Side-chain requirements for an antibody Fv against ribosomal RNA large subunit methyltransferase H

The site considered here poses a problem of mixed chemistry. Its helices, strands and loops place acidic side chains and lysines among aliphatic and aromatic groups and exposed backbone. A binder must cover the nonpolar surface while finding partners for the polar groups that it removes from water. The target is ribosomal RNA large subunit methyltransferase H from Alphaproteobacteria, possibly represented by a single domain. All structures and changes in binding described here are predictions, not measurements.

Target sequence: MILKIVRHLLKIKIVSVGEFKNNKLKLIFYDYVKKLPWNIDLKEIKQTKHKNSSLRKEKDSLNLLDYVGKNDLIICLDKSGKSISTQTLKQFISEWETYSKNINFLIGGPEGISNECLTKSDQIISFGRMTWPHLLARVMLAEQLYRVSSIISNHPYHRN

Starting Fv: VH: EVQLVQSGAEVKKPGESLRISCKGSGYNFDSYVIEWVRQMPGKGLEWMGDIKIFNGAINYSPSFQGHVTISADKSISTAYLQWSSLKASDTAMYYCARREQQDGRYFDYWGQGTLVTVSS VL: DIVMTQTPLSLPVTPGEPASISCKSSQSLLYPFTGLSHLTWYLQKPGQSPQLLIYWASNRFSGVPDRFSGSGSGTDFTLKISRVEAEDVGVYYCQNYNRFRATFGQGTKLEIK

Predicted structure:
């Protein structure tokens, strides 16, 4: 008799400034998301229109926080965050499953995430020191989530 | 000046309910976690659980899960620890403490403690 | 759950002499994301709330005298007092806090003999 290991099915919300609209990146994003074993929800925040970039950043960041779930972990994807590897992301996923946590990934617009928003987060991570377009950053997150799921399930997508 | 001020000592009977409080001042309460720690008479410190004030996320120690309720009202900068039915074994000193929300942070400021005595 | 074991549980010391307290954890306290050991030391003086002494195994908190030092890594940690003073009397606790759990050691009572 195979002993079933009870696992929490993660609920992950990606709250991101900017809309895909008809961008080809939308297709790529959802192609990864549909392969995931976890419940993924994308909430798009319309970018604030304002001349002052600092005010856009602040307002967009407040709008991101409005969609954070009660009792959920808040993970900011921002260039100021610690650069992580796929293996580190896998470790986070395992911990979140173990402690039955639901996750909110916050992705800012071109101006990034305000300091007030960053201080309210549980973790601040980055995909390295390079600057990435924010619509591409959400696709990269979806790809990395798929890559982690492939490592967990021994799917050949991930190769060393 | 950062301060955590707890509610006063309580004398209760078994079976009664109780809510004690921890009020923060001198800092942005909404950006911190409030920790609860029990110290039974003559014993060491025991972590009970914590609450992230911003969105109400709670972690309980397995030893206290279902025994107590942790909550907060950020509009008045106050966290709460609550029992629905006290036992004599709940007689202890209860401390609140704060920490920053990010990983690897430590309890930097502590309240003065609330002595709870439960006896018939 | 992580178990934190302190030794000794009682530590009588002559004023001016050094003191050393050991804390061992059942699992490594190195947190790979931060690269830090999540090990903290507190002092509870008689009749007082605990106060922070050392964080991240070896960092002194603001206002803590230089005679206090912390060391160690992995599962083995040490708090040292280079020259004990009368005001150092109390109970010393080591503590681990990871993302979702915290655990204290049993405490070490330091007394002047």
């Amino acid at each position: 008799m195979i002993l079933k290991i009870v696992r929490h099915l993660l609920k992950i919300k990606i709250v991101s400034v900017g809309e895909f609209k008809n961008n080809k990146l939308k297709l790529i994003f959802y192609d990864y998301v549909k392969k995931l074993p976890w419940n993924i929800d994308l909430k798009e925040i319309k970018q604030t229109k304002h001349k002052n970039s600092s005010l856009r950043k602040e307002k967009d960041s407040l709008n991101l926080l409005d969609y954070v779930g009660k009792n959920d972990l808040i993970i900011c994807l921002d260039k100021s965050g610690k650069s992580i590897s796929t293996q580190t992301l896998k470790q986070f996923i395992s911990e979140w499953e173990t402690y039955s946590k639901n996750i909110n990934f916050l992705i800012g617009g071109p101006e990034g995430i305000s300091n007030e928003c960053l201080t309210k987060s549980d973790q601040i991570i980055s995909f390295g020191r390079m600057t990435w377009p924010h619509l591409l950053a959400r696709v990269m997150l979806a790809e990395q989530l798929y890559r982690v799921s492939s490592i967990i399930s021994n799917h050949p997508y991930h190769r060393n | 000046e950062v301060q955590l001020v707890q509610s006063g000592a309580e004398v209760k009977k078994p079976g009664e309910s109780l809510r004690i409080s921890c009020k923060g001042s001198g800092y942005n309460f909404d950006s911190y976690v409030i920790e609860w720690v029990r110290q039974m008479p003559g014993k060491g410190l025991e972590w009970m659980g914590d609450i992230k004030i911003f969105n109400g996320a709670i972690n309980y120690s397995p030893s206290f899960q279902g025994h107590v309720t942790i909550s907060a009202d950020k509009s008045i900068s106050t966290a709460y620890l609550q029992w629905s039915s006290l036992k004599a074994s709940d007689t202890a000193m209860y401390y609140c403490a704060r920490r920053e929300q990010q990983d690897g942070r430590y309890f930097d400021y502590w309240g003065q403690g609330t002595l709870v005595t439960v006896s018939s | 759950d992580i178990v934190m074991t302190q030794t000794p549980l009682s530590l009588p010391v002559t004023p001016g002499e050094p003191a050393s307290i050991s804390c061992k954890s059942s699992q490594s306290l190195l947190y790979p994301f931060t690269g830090l050991s999540h090990l903290t030391w507190y002092l509870q003086k008689p009749g007082q709330s605990p106060q922070l002494l050392i964080y991240w195994a070896s960092n002194r908190f603001s206002g803590v005298p230089d005679r206090f030092s912390g060391s160690g890594s992995g599962t083995d940690f040490t708090l040292k007092i280079s020259r004990v003073e009368a005001e150092d009397v109390g109970v010393y606790y080591c503590q681990n806090y990871n993302r979702f759990r915290a655990t204290f050691g049993q405490g070490t009572k330091l007394e002047i003999k």

Residues are numbered sequentially along each chain, rather than by an antibody convention. The prefixes H: and L: mark the heavy and light chains, and unprefixed residues belong to the target. In the starting model, H:Asp30, H:Lys52 and L:Arg99 form salt bridges with Lys120, Asp122 and Glu95 respectively, while H:Phe54, L:Phe33 and L:Phe100 cover largely nonpolar patches. Each round modifies the incumbent, the best design so far, and is judged against it.

1. The replacement L:Y31N leaves predicted binding about the same. L:Tyr31, in CDR-L1, only grazes Glu95, and the shorter asparagine makes no steady contact with the target. The ring apparently contributes little in this setting, and the starting design remains the incumbent.

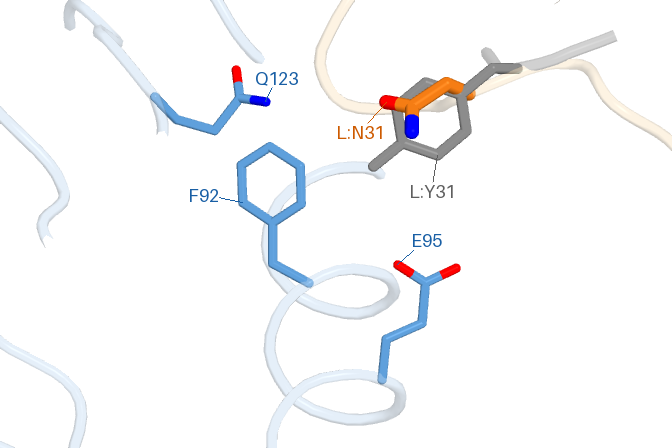
L:Y31N is shown with Phe92, Glu95 and Gln123, with the old side chain in gray, the new one in orange and target residues in blue. Throughout, dashed lines are the polar contacts of just the one model drawn; the text counts only contacts that most of the models share.

2. H:Q101I, in CDR-H3, is predicted to improve binding. Glutamine and isoleucine both rest against Lys120, so the partner is unchanged. A lysine carries four methylene groups beneath its charged tip, and a branched hydrocarbon plausibly suits that stem better than a polar amide does. This design becomes the incumbent.

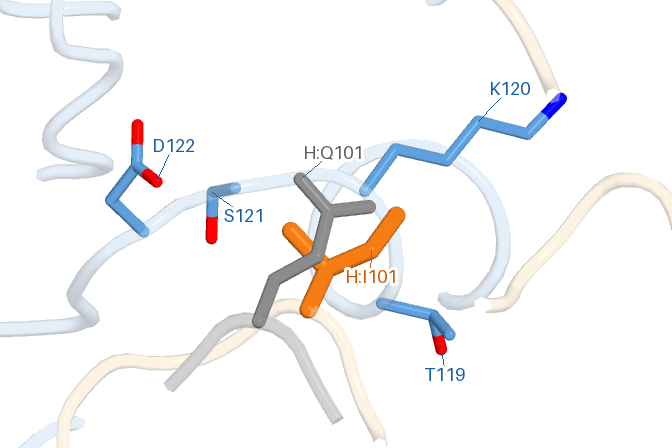
H:Q101I is shown with Thr119, Lys120, Ser121 and Asp122.

3. With H:G56K, predicted binding is essentially unchanged. The CDR-H2 glycine lies at the very edge of Lys70, whereas the new lysine packs against it, and H:Lys52 gains a hydrogen bond to the Asp72 backbone. The proximity of two positive side chains may cancel any benefit. The replacement is not kept.

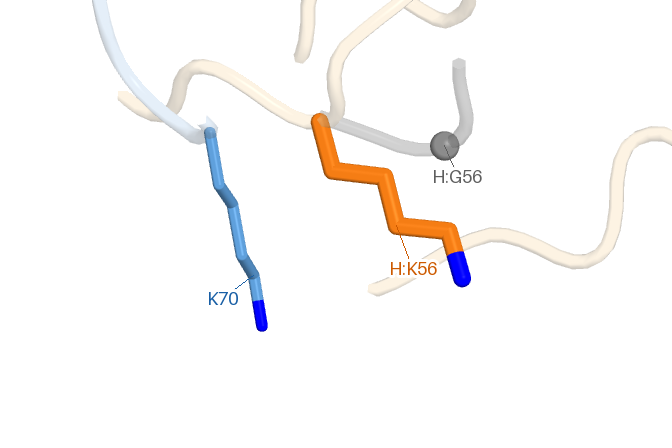
H:G56K is shown with Lys70.

4. H:F54I makes no appreciable difference to predicted binding. The CDR-H2 phenylalanine lies against Ile74 and Lys120, but isoleucine reaches only Lys120, and the H:Asp30 salt bridge disappears. In exchange, H:Lys52 bonds to the Asp72 backbone and packs against Asp122, and L:Phe100 meets Glu95. Losses and gains seem to balance, and the incumbent stands.

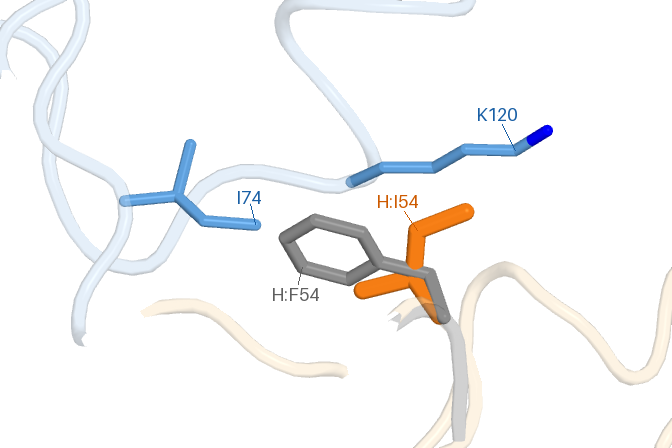
H:F54I is shown with Ile74 and Lys120, the old binder being superimposed on the new pose.

5. Together, H:K52R, H:A57G and L:R101V are predicted to boost binding. H:Arg52, in CDR-H2, retains the salt bridge to Asp122, adds hydrogen bonds to the backbone of Lys70 and Asp72, and lies against Ile74. Its flat guanidinium group can donate in several directions, which suits a loop presenting backbone carbonyls. H:Gly57 skims Lys70 and Asn71 as alanine did, and neither residue at L:101 holds a steady contact. Nearby, the H:Ile58 backbone gains a hydrogen bond to Asn71, while L:Phe33 loses touch with Thr88. The arginine offers the likeliest explanation, although its effect is not isolated. All three replacements are carried forward.

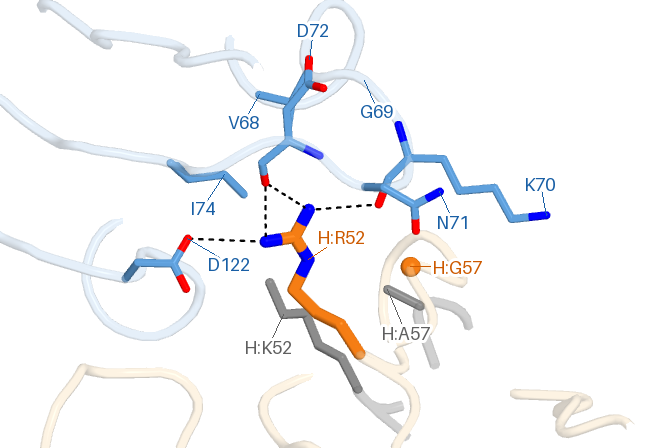
H:K52R and H:A57G are shown with the target segment from Val68 to Asp72, and with Ile74 and Asp122.

6. The CDR-L1 pair L:P32L and L:F33Y gives a better predicted binder. Leucine, like proline, packs against Gln91. Tyrosine preserves the ring's contacts with Lys82, Phe92 and Gln123, gives up those with Ile84 and Ile125, and exchanges a hydrogen bond from its own backbone to Lys82 for one to the backbone of Ile124. A hydroxyl may let the ring engage the strand while still covering Phe92, but the gain cannot be divided between the two replacements. H:Asp103 also moves against the like-charged Asp122. Both replacements join the incumbent.

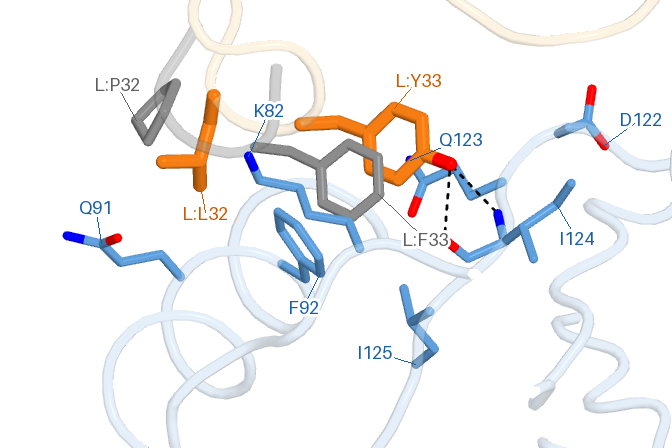
L:P32L and L:F33Y are shown with Lys82, Gln91, Phe92 and the segment from Asp122 to Ile125.

7. L:N98L with L:R99N, in CDR-L3, is predicted to impair binding. Position L:98 has no steady contact before or after. L:Asn99 still packs against Tyr99 and now hydrogen-bonds to it, but the salt bridge to Glu95 is gone. H:Asp103 also loses its packing and backbone hydrogen bond with Asp122, though H:Gln102 gains bonds to the backbone of Leu118 and Ser121. The missing charge pair is a plausible cause, and the incumbent is retained.

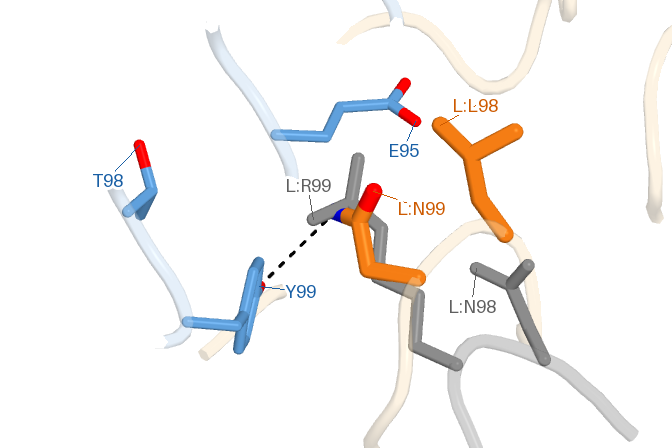
L:N98L and L:R99N are shown with Glu95, Thr98 and Tyr99.

8. Combining H:S31N and L:V101R has a neutral predicted effect. In CDR-H1, a serine that scarcely reaches Thr119 and Lys120 gives way to an asparagine that packs against the former and hydrogen-bonds to the latter. The restored L:Arg101 meets Tyr99, where valine had no steady partner, and L:Arg99 gains a salt bridge to Asp122. However, H:Asp30 loses its bridge to Lys120, so that lysine may simply be changing partners. Neither replacement is adopted.

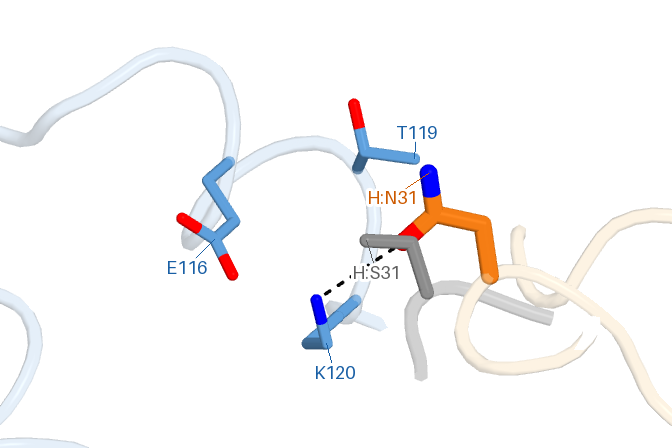
H:S31N is shown with Glu116, Thr119 and Lys120.

9. The set H:D30T, L:N98L and L:V101R yields a poorer predicted binder. Threonine in CDR-H1 removes a like-charge approach to Glu116, but reduces the salt bridge with Lys120 to a glancing contact. L:Leu98 just reaches Glu95, and L:Arg101 again lies against Tyr99. Hydrogen bonds from H:Asn59 to Lys101 and from H:Asp103 to the Asp122 backbone also disappear. Since the Lys120 bridge lapses without net cost in rounds 4 and 8, its loss may be only part of the explanation. The set is discarded.

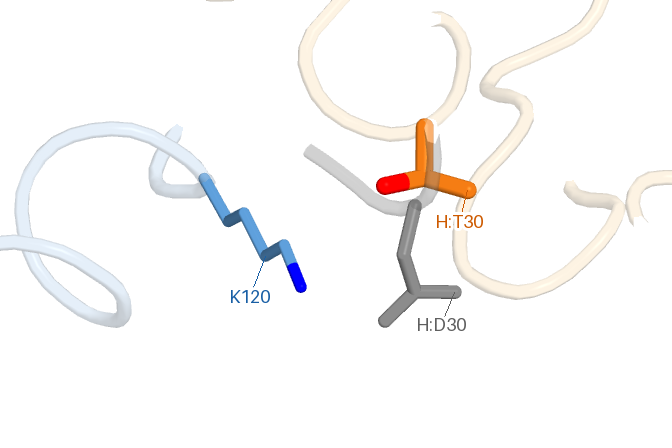
H:D30T is shown with Lys120.

10. H:G57E and L:Y33V are predicted to diminish binding sharply. In place of the marginal contacts of glycine, H:Glu57 packs against Asn71 and Leu73 and forms a salt bridge with Lys101, while H:Arg52 loses its bond to the Lys70 backbone. L:Val33 touches Thr88 and Phe92 and bonds to Lys82 through its backbone, but reaches neither Gln123 nor Ile124. Valine is probably too short for the space that tyrosine spans, although glutamate may also disturb CDR-H2. The new salt bridge does not rescue the pair, and the incumbent stays.

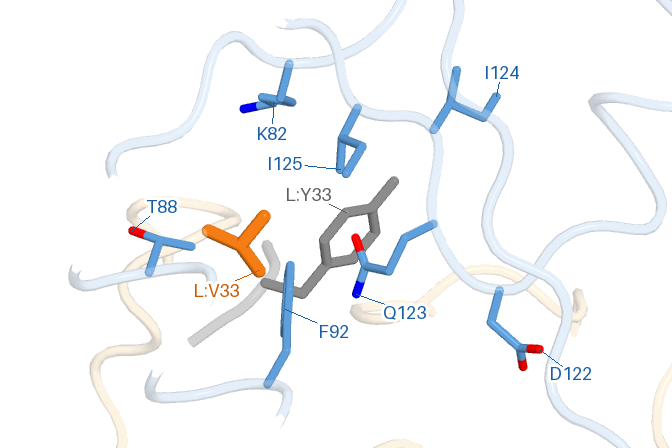
L:Y33V is shown with Lys82, Thr88, Phe92 and the segment from Asp122 to Ile125.

11. Pairing H:S31N with L:R99N produces a far poorer predicted binder. H:Asn31 packs against Thr119, this time without bonding to Lys120. L:Asn99 merely rests against Glu95, with neither the salt bridge nor the Tyr99 packing of arginine, and H:Asp103 again withdraws from Asp122. Because H:S31N is tolerated in round 8, suspicion falls on the light-chain replacement. Neither is kept.

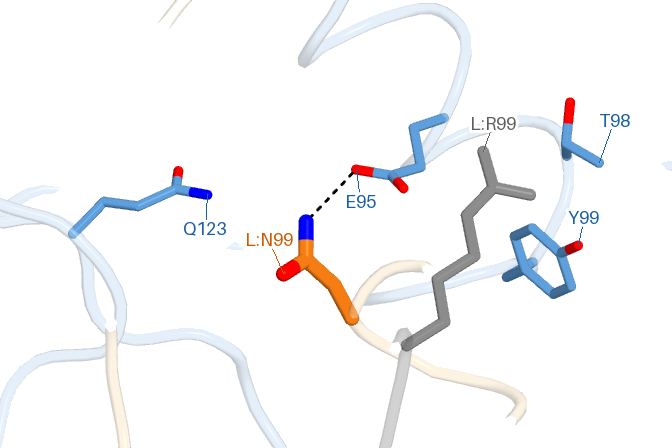
L:R99N is shown with Glu95, Thr98, Tyr99 and Gln123.

12. H:I101Q and H:Q102V, adjacent in CDR-H3, are predicted to impair binding. Glutamine at H:101 keeps the packing on Lys120 and Ser121 and adds a hydrogen bond to Asp122. H:Val102 turns faint contacts into packing on Thr119 and Ile124 and a backbone hydrogen bond with Ser121, while the H:Asp30 salt bridge is lost. The added contacts do not explain the decline, but it agrees with the preference for isoleucine in round 2. The incumbent is unchanged.

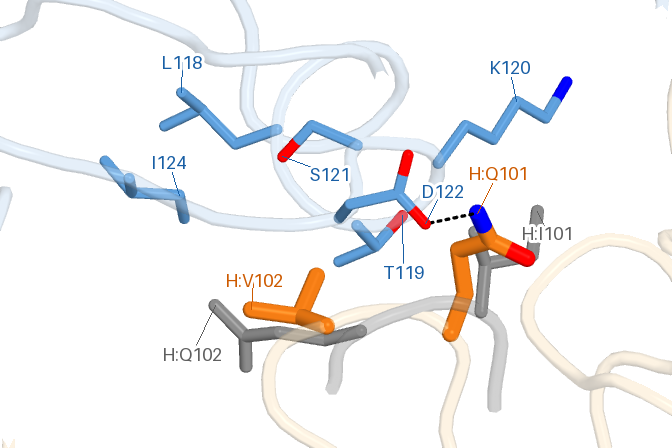
H:I101Q and H:Q102V are shown with the segment from Leu118 to Asp122, and with Ile124.

13. Introducing H:G56S and L:L32Y is predicted to impair binding severely. Serine, like glycine, hardly reaches Lys70, and L:Tyr32 adds Thr88 to the Gln91 contact made by leucine. Elsewhere, H:Asp103 loses its hold on Asp122. The bulkier ring might wedge against the helix and disturb the fit, but the local contacts do not account for so large a loss. Both replacements are set aside.

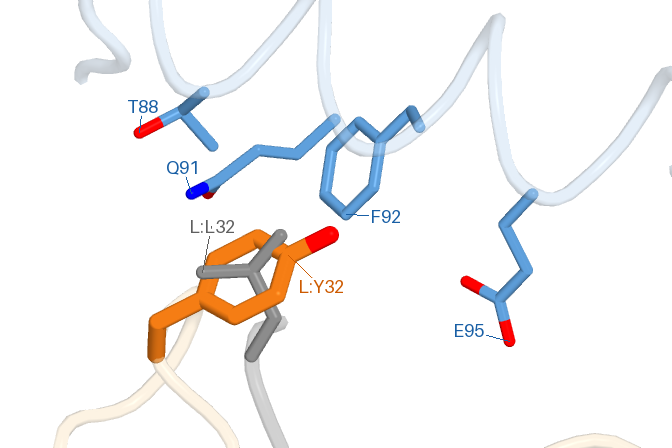
L:L32Y is shown with Thr88, Gln91, Phe92 and Glu95.

14. On its own, L:R99N is predicted to diminish binding greatly. Asparagine hydrogen-bonds to Glu95 but provides neither the salt bridge nor the packing on Tyr99. H:Asp103 once more leaves Asp122, and new bonds from H:Gln102 to Leu118 and Ser121 fail to compensate. This isolated replacement suggests that the position needs the charge and reach of arginine, and it could suffice to explain the declines in rounds 7 and 11. L:Arg99 stays.

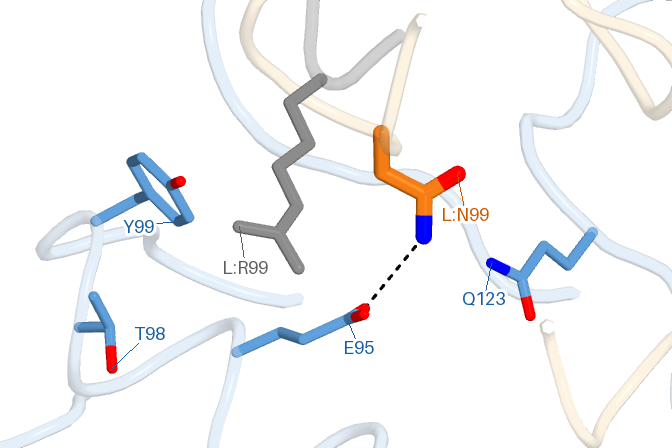
L:R99N is shown with Glu95, Thr98, Tyr99 and Gln123.

15. H:S31R, H:F54L and H:I58N together make a much poorer predicted binder. H:Arg31 packs against Thr119, and H:Asn58 preserves the backbone bond to Asn71. H:Leu54 keeps Lys120 but abandons Leu65 and Ile74. The pose shifts, with loss of the H:Asp30 salt bridge and the bond from H:Arg52 to Lys70. Since isoleucine is tolerated at H:54 in round 4, removal of the ring may not be the whole cause, and a new positive charge near Lys120 could contribute. The incumbent holds.

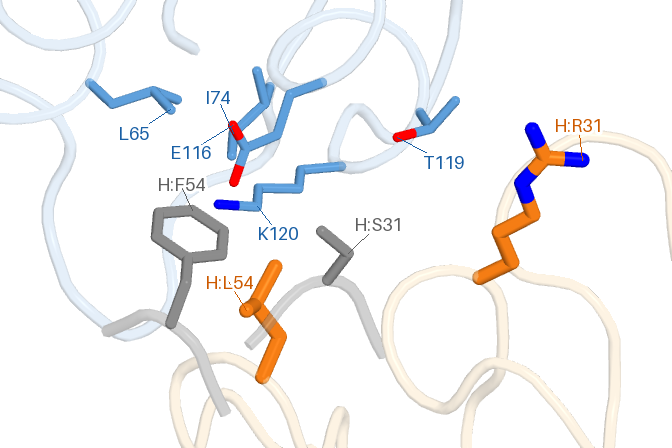
H:S31R and H:F54L are shown with Leu65, Ile74, Glu116, Thr119 and Lys120.

16. The combination H:S31A, H:D103K and L:R99H is predicted to diminish binding steeply. Alanine, like serine, makes only marginal contact. H:Asp103, in CDR-H3, packs and forms a backbone hydrogen bond with Asp122 and also bonds to Gln123, whereas lysine holds no steady contact despite its complementary charge. L:His99 keeps Tyr99 and hydrogen-bonds to Glu95 but forms no salt bridge, consistent with a mostly neutral imidazole. Either loss could be responsible, and nothing is carried forward.

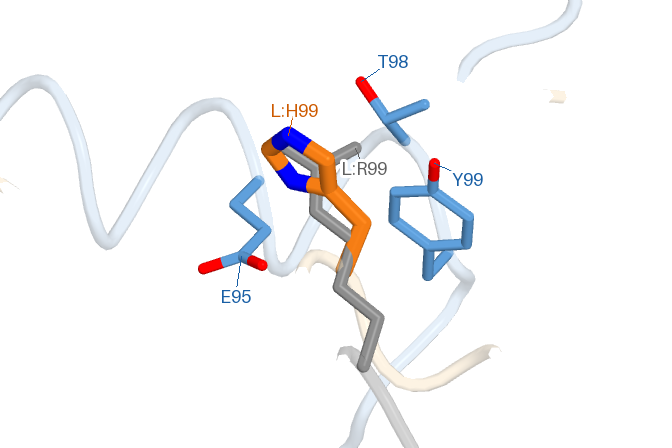
L:R99H is shown with Glu95, Thr98 and Tyr99.

17. H:D103Q with L:Y31L is also a far poorer predicted binder. Glutamine removes the like-charge pairing but only brushes Asp122, forfeiting the hydrogen bonds to that residue and Gln123. L:Leu31 loses the faint contacts of tyrosine with Glu95 and Gln123, while L:Leu32 leaves Gln91 and L:Tyr33 leaves Lys82 and Gln123. The short aspartate probably fits the strand edge well enough to outweigh repulsion, though disruption of CDR-L1 may share the blame. The pair is rejected.

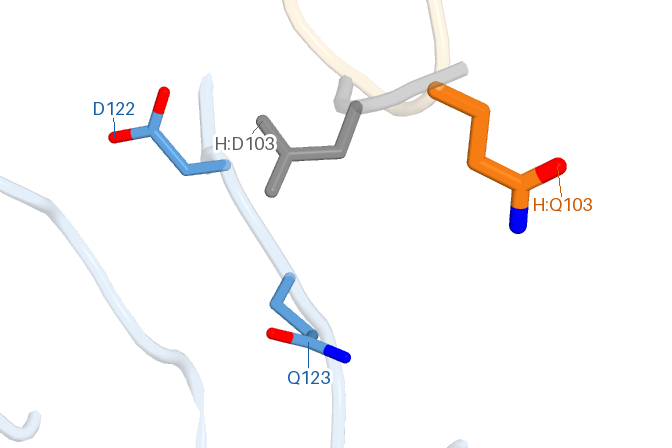
H:D103Q is shown with Asp122 and Gln123.

The best design overall is that of round 6, which carries H:K52R, H:A57G, H:Q101I, L:P32L, L:F33Y and L:R101V. It is a far better predicted binder than the starting Fv, and its interface is modelled with confidence.

Final Fv: VH: EVQLVQSGAEVKKPGESLRISCKGSGYNFDSYVIEWVRQMPGKGLEWMGDIRIFNGGINYSPSFQGHVTISADKSISTAYLQWSSLKASDTAMYYCARREIQDGRYFDYWGQGTLVTVSS VL: DIVMTQTPLSLPVTPGEPASISCKSSQSLLYLYTGLSHLTWYLQKPGQSPQLLIYWASNRFSGVPDRFSGSGSGTDFTLKISRVEAEDVGVYYCQNYNRFVATFGQGTKLEIK

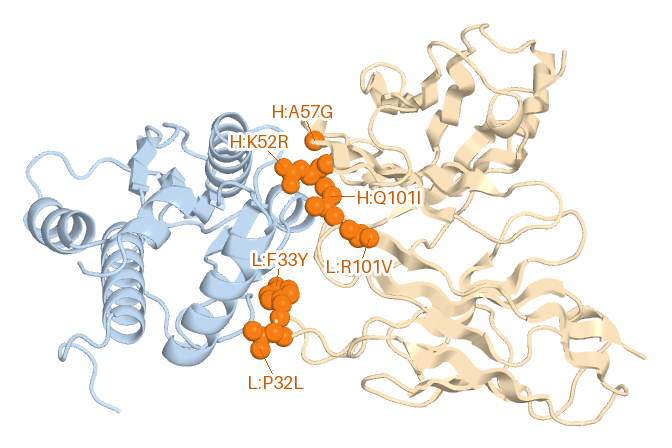
The final complex is shown with the target in pale blue, the binder in pale orange and the side chains that differ from the start as orange spheres.

The predictions favor a binder that grips the segment from Lys120 to Ile124 and anchors itself on either side. The clearest preferences, each tested alone, are for arginine at L:99, pairing with Glu95 beside Tyr99, and for nonpolar isoleucine at H:101, against Lys120. Evidence from combined replacements supports arginine at H:52 to link Asp122 with the loop backbone, tyrosine at L:33 to span Phe92 and the strand, leucine at L:32 against Gln91, and aspartate at H:103 to engage Asp122 and Gln123. H:Asp30, H:Phe54, H:Asn55, H:Ile58, H:Asn59 and L:Phe100 complete the modelled interface, although H:54 accepts isoleucine in an earlier incumbent.

The predictions disfavor a short neutral side chain at L:99 and, less certainly, a small one at L:33, a bulky ring at L:32 or a longer one at H:103. They also caution against removing an apparent charge clash at the expense of hydrogen bonds, and against adding peripheral contacts that displace those already in place.